User: Which surface of the UPF0045 protein ECM15, from Eremothecium gossypii, does this minibinder cover?

Target: MSKLHTLVDICMVPLGTSSPSVSDYVTKIEKRIRESHLKSTMHSFGTTIEGPWDEVMSLIGQLHEYSHELGYVRIHTEMRLGTRTDKQQTAQDKVDVVEKKLSDY

Starting binder: SEFQRGRFARMIQIFEELYDVDPPDVRELLRLLHRFLAGQADLAEVEREGRRLLRRLEGRIGEDEFDFAQFLVQFAIEIAQAEEAERRAQ

This is the structural model for those sequences.
Amino acid sequence: MSKLHTLVDICMVPLGTSSPSVSDYVTKIEKRIRESHLKSTMHSFGTTIEGPWDEVMSLIGQLHEYSHELGYVRIHTEMRLGTRTDKQQTAQDKVDVVEKKLSDY
Amino acid sequence: SEFQRGRFARMIQIFEELYDVDPPDVRELLRLLHRFLAGQADLAEVEREGRRLLRRLEGRIGEDEFDFAQFLVQFAIEIAQAEEAERRAQ
Repeated sequence: MSKLHTLVDICMVPLGTSSPSVSDYVTKIEKRIRESHLKSTMHSFGTTIEGPWDEVMSLIGQLHEYSHELGYVRIHTEMRLGTRTDKQQTAQDKVDVVEKKLSDY
Repeated sequence: SEFQRGRFARMIQIFEELYDVDPPDVRELLRLLHRFLAGQADLAEVEREGRRLLRRLEGRIGEDEFDFAQFLVQFAIEIAQAEEAERRAQ
């Protein structure tokens, strides 16, 4: 089990038995991601999902199961995934410290 | 619609990365899809030419590649249909 901070950009392509609408599939996947409570950002080229490793991977698995429930027999998924361990020492943390010092003037 | 065009563009890119794009019929299909992205092909052209190219490709490329090509043509048709419907409803 891993809590490693994870960011993934994902695009799922359903193959095989078609649903009535391809565009409805894309919308249903986005809706399910938004319902997950993980931080996500929908953009025109893809969707990013951010959170602990185990939760991110669990959501991706659930999206595949959901896709199969919708009638697609094969799913091709592209992901660009990264992790980080420096969230406590990020550039944002340094900016926050500087802003506090400036406000004391 | 612009959201769907962006996802469509990414899916075309995925197809291009997965498969050999040098065969002439595959190049013709990709040219049609890119012209649609550029606003240079309307619904009638995408349906007519997309169906023609899929018919030529069936049985000549792998099953997964063909299914993906079908998905791309269908997605383009649906985007075009929705965009025409929006224009008529204004």

Model: Binder helices 1 and 4 cover the target's strands around C11 and V13, its helix at V22 and V26, and its S44 loop. All structures and binding effects here are computed, not measured. Each variant is compared with the parent sequence, the best design so far.

User: Is the F3S, G6Y variant worse at binding than the parent sequence?

Model: Yes, it is predicted to be worse. In helix 1, serine gives up F3's packing against target V26, M42 and H43. Y6 lies against target S44 and F45, while binder R7 loses two backbone hydrogen bonds. Either swap could be responsible.

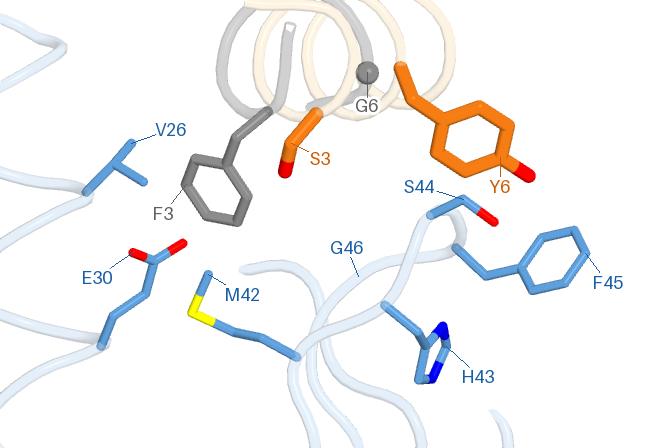
F3S and G6Y near target V26, H43 and F45, with old side chains gray, new ones orange and target residues blue. Throughout, dashed lines are the polar contacts of just the one model drawn; the text follows the consensus of the predictions, so the two can differ.

User: Does M11F with F71Y raise, lower or preserve binding?

Model: It preserves predicted binding, so neither swap is kept. F11 in helix 1 meets target C11 and V13, as methionine does. Y71 in helix 4 retains target V13, P14 and V22 and adds T17.

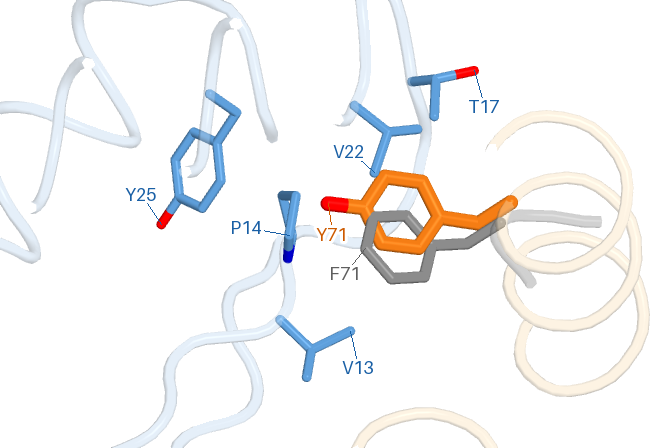
F71Y among target V13, P14, T17 and V22.

User: Do Q4Y and E78L leave affinity intact?

Model: No, predicted affinity drops. Y4 in helix 1 gains contacts with target S23, V26 and T27. But leucine in helix 4 cannot make binder E78's hydrogen bonds to target S21, V22 and S23, probably the greater cost.

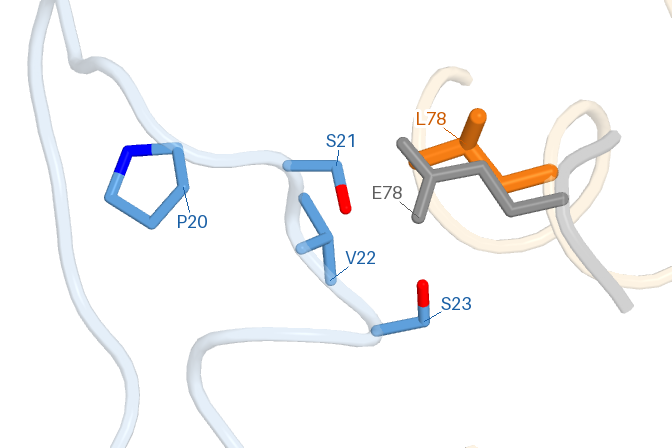
E78L beside target S21, V22 and S23.

User: Is M11F with F68L likely to make the binder stickier?

Model: No, binding is expected to be unchanged. F11 also reaches target V26, while the smaller L68 in helix 4 keeps target L15 but loses V13. These effects may cancel.

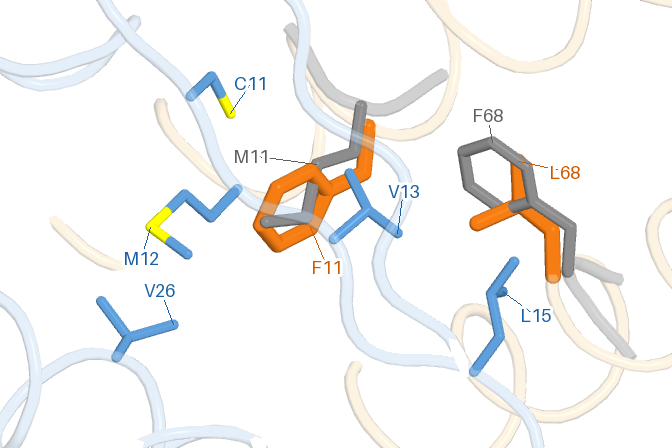
M11F and F68L with target V13, L15 and V26.

User: Would one anticipate weaker binding from V21T with D67G?

Model: No, comparable binding is predicted. Binder loop position 21 makes no lasting contact either way. In helix 4, glycine trades D67's salt bridge to target R74 for a backbone hydrogen bond with G16, suggesting that bridge is replaceable.

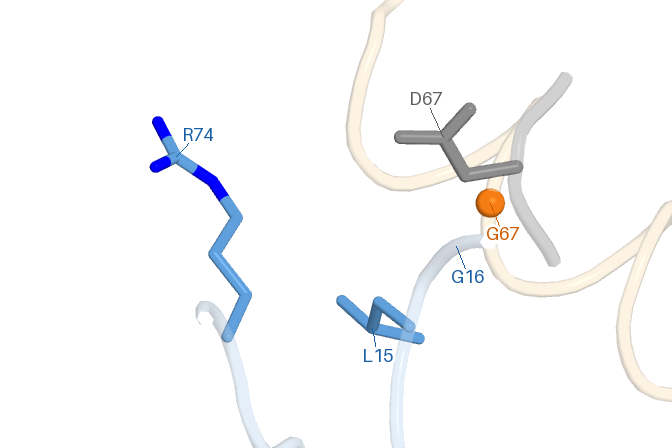
D67G near target G16 and R74.

User: Does M11F with E17R strengthen or weaken the complex?

Model: It strengthens the modelled complex, and this variant becomes the parent sequence. F11 still meets target C11 and V13. Further along helix 1, arginine replaces a negative charge near target E78 with a salt bridge. That probably helps, since the earlier M11F variants only tie, though neither swap is tested alone.

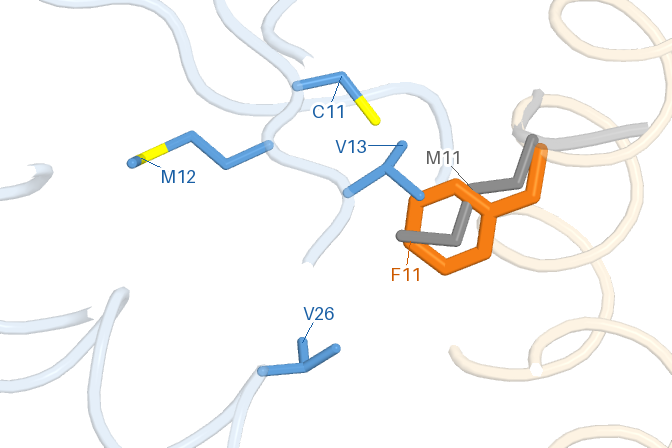
M11F beside target C11 and V13.

User: Does the Q4F, E86A variant bind worse than this parent sequence?

Model: No, it is predicted to bind better, and both swaps carry forward. F4 exchanges a hydrogen bond to target S23 for packing against S23 and V26. Position 86 in helix 4 has no stable contact before or after, so the ring covering nonpolar surface is the likelier cause.

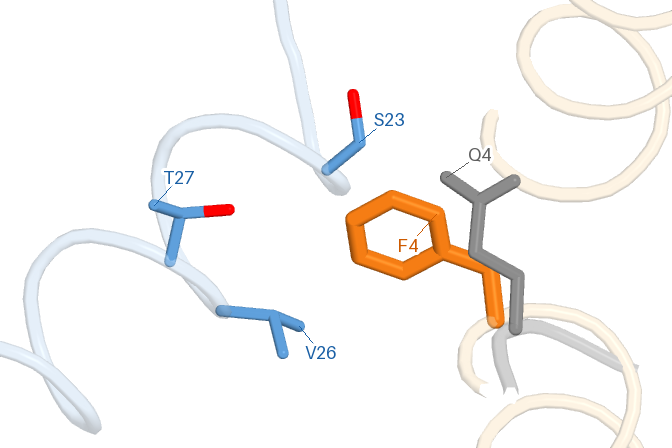
Q4F near target S23 and V26.

User: Is binding raised, lowered or preserved by F3Y with Q13G?

Model: It is preserved in the predictions, and the parent sequence stays. Tyrosine keeps F3's target partners, V26, M42, H43 and S44. Glycine in helix 1 loses Q13's contact with target F45, while binder R10 gains a hydrogen bond there.

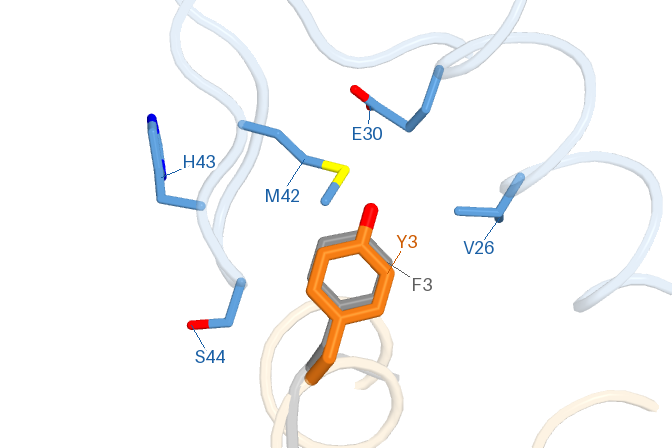
F3Y among target V26, M42, H43 and S44.

User: Does affinity survive Q13R with G50A?

Model: Yes, computed affinity is intact, without a gain. R13 also lets go of target F45, so that contact seems dispensable. Position 50 in helix 3 has no steady target partner either way.

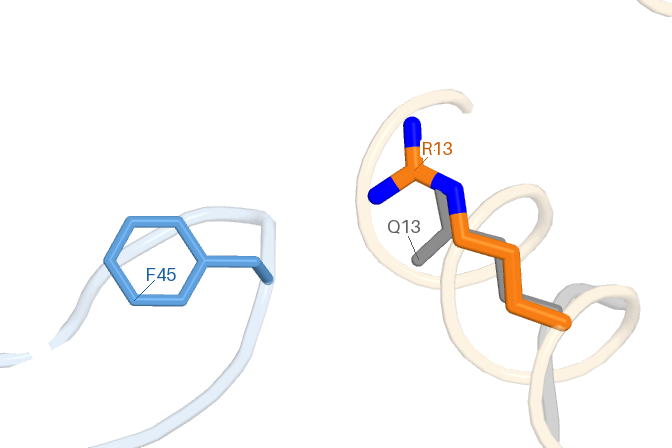
Q13R near target F45.

User: Are F11I and F75L likely to make it stickier?

Model: No, it is predicted to be far less sticky. I11 loses target V26, and L75 in helix 4 keeps target V22 but loses S23. Binder E78 also sheds hydrogen bonds to target S21 and S23. The smaller side chains may underfill this patch, though their effects cannot be separated.

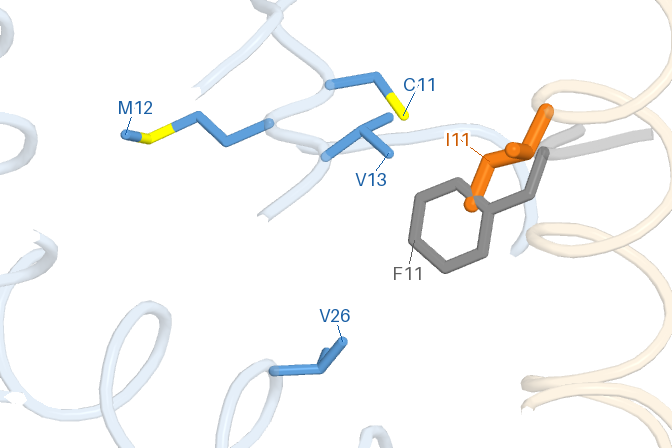
F11I with target C11, V13 and V26.

User: Should one expect the R7T, D67Q variant to bind less well?

Model: Yes, weaker binding is expected. In helix 1, R7 forms a salt bridge with target E30 and hydrogen bonds to the backbone of H43, S44 and G46; threonine merely rests against target V26. Q67 shifts from target L15 and R74 to G16. Since the D67G variant tolerates losing the R74 bridge, R7T is the likelier cause.

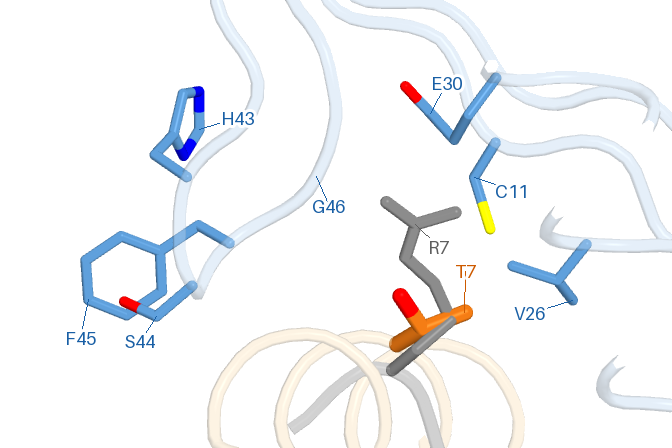
R7T near target V26, E30, S44 and G46.

User: Do G6T and F68Y strengthen or weaken the complex?

Model: They are predicted to weaken it. Y68 keeps target V13 and L15. T6 presses against target S44, which glycine only grazes, and binder R7 loses hydrogen bonds to target S44 and G46. Crowding is plausible, although tyrosine's added hydroxyl could also matter.

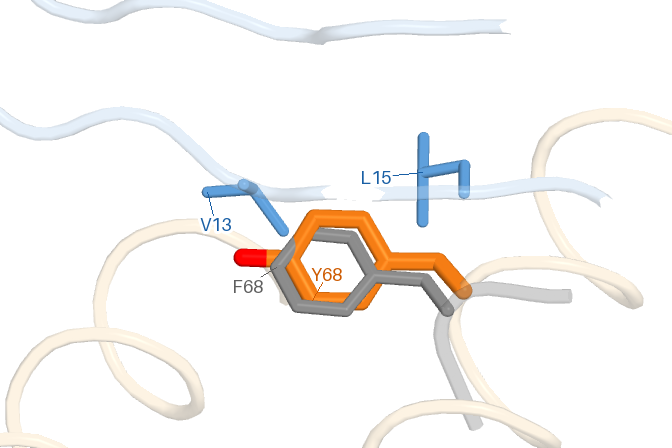
F68Y beside target V13 and L15.

User: Is the G6A, F11M variant a worse binder?

Model: Yes, slightly, by prediction. Alanine contacts target S44, binder R7 loses its hydrogen bond to target H43, and methionine lacks F11's contact with target V26. Either swap may contribute.

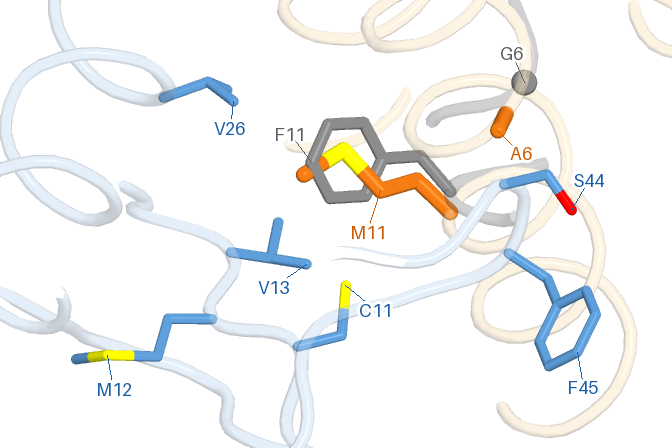
F11M and G6A with target V13, V26 and S44.

User: Does L18E with F71V raise, lower or preserve binding?

Model: It raises predicted binding, and both swaps are kept. In helix 1, E18 gives up leucine's contact with target H76 and sits near the like-charged target E78. V71 keeps target V22 but loses V13 and P14. Binder R7 gains a hydrogen bond to target T47, and binder R10 a salt bridge to target D9, but the swapped residues' own contacts do not explain the improvement.

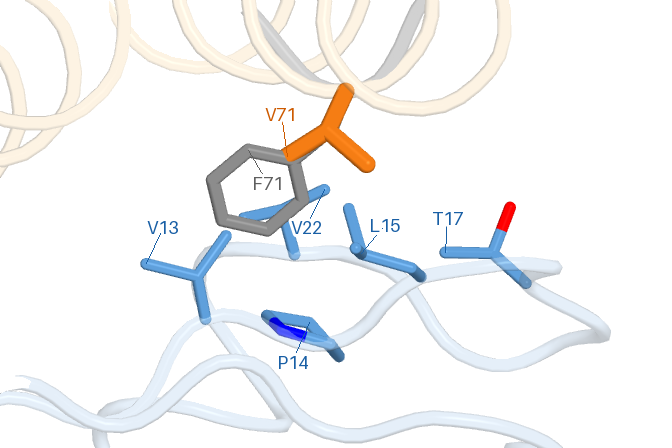
F71V near target V13, P14 and V22.

User: Which design is best overall?

Model: That last variant, carrying Q4F, M11F, E17R, L18E, F71V and E86A, is predicted to bind far better than the start.

Its sequence: SEFFRGRFARFIQIFEREYDVDPPDVRELLRLLHRFLAGQADLAEVEREGRRLLRRLEGRIGEDEFDFAQVLVQFAIEIAQAEEAARRAQ

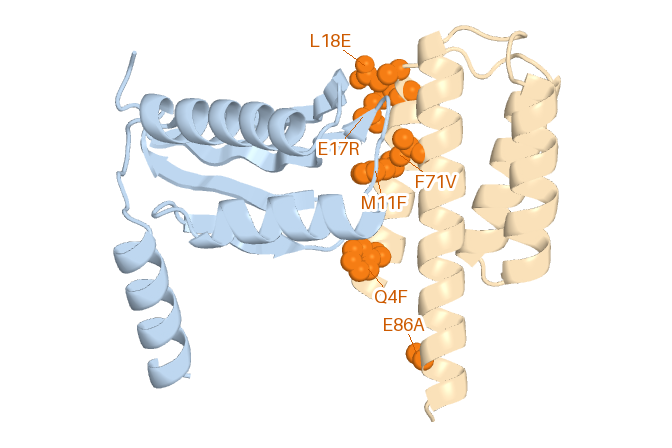
The final complex, target pale blue and binder pale orange, with side chains that differ from the start as orange spheres.

User: What does this target want from a binder?

Model: The predictions favor aromatic rings at binder positions 3, 4, 11 and 75, covering the nonpolar surface around target V13, V22, V26 and M42. They favor arginines at binder positions 7, 10 and 17, facing target E30, D9 and E78 respectively, and glutamate at binder position 78 for hydrogen bonds with target S21 and S23. Binder positions 13, 67 and 71 appear more tolerant.

Because the swaps come in pairs, individual roles remain inferences. Still, the predictions argue against enlarging binder G6, shrinking F3 or the F11 and F75 pair, or removing the polar contacts of binder R7 and E78.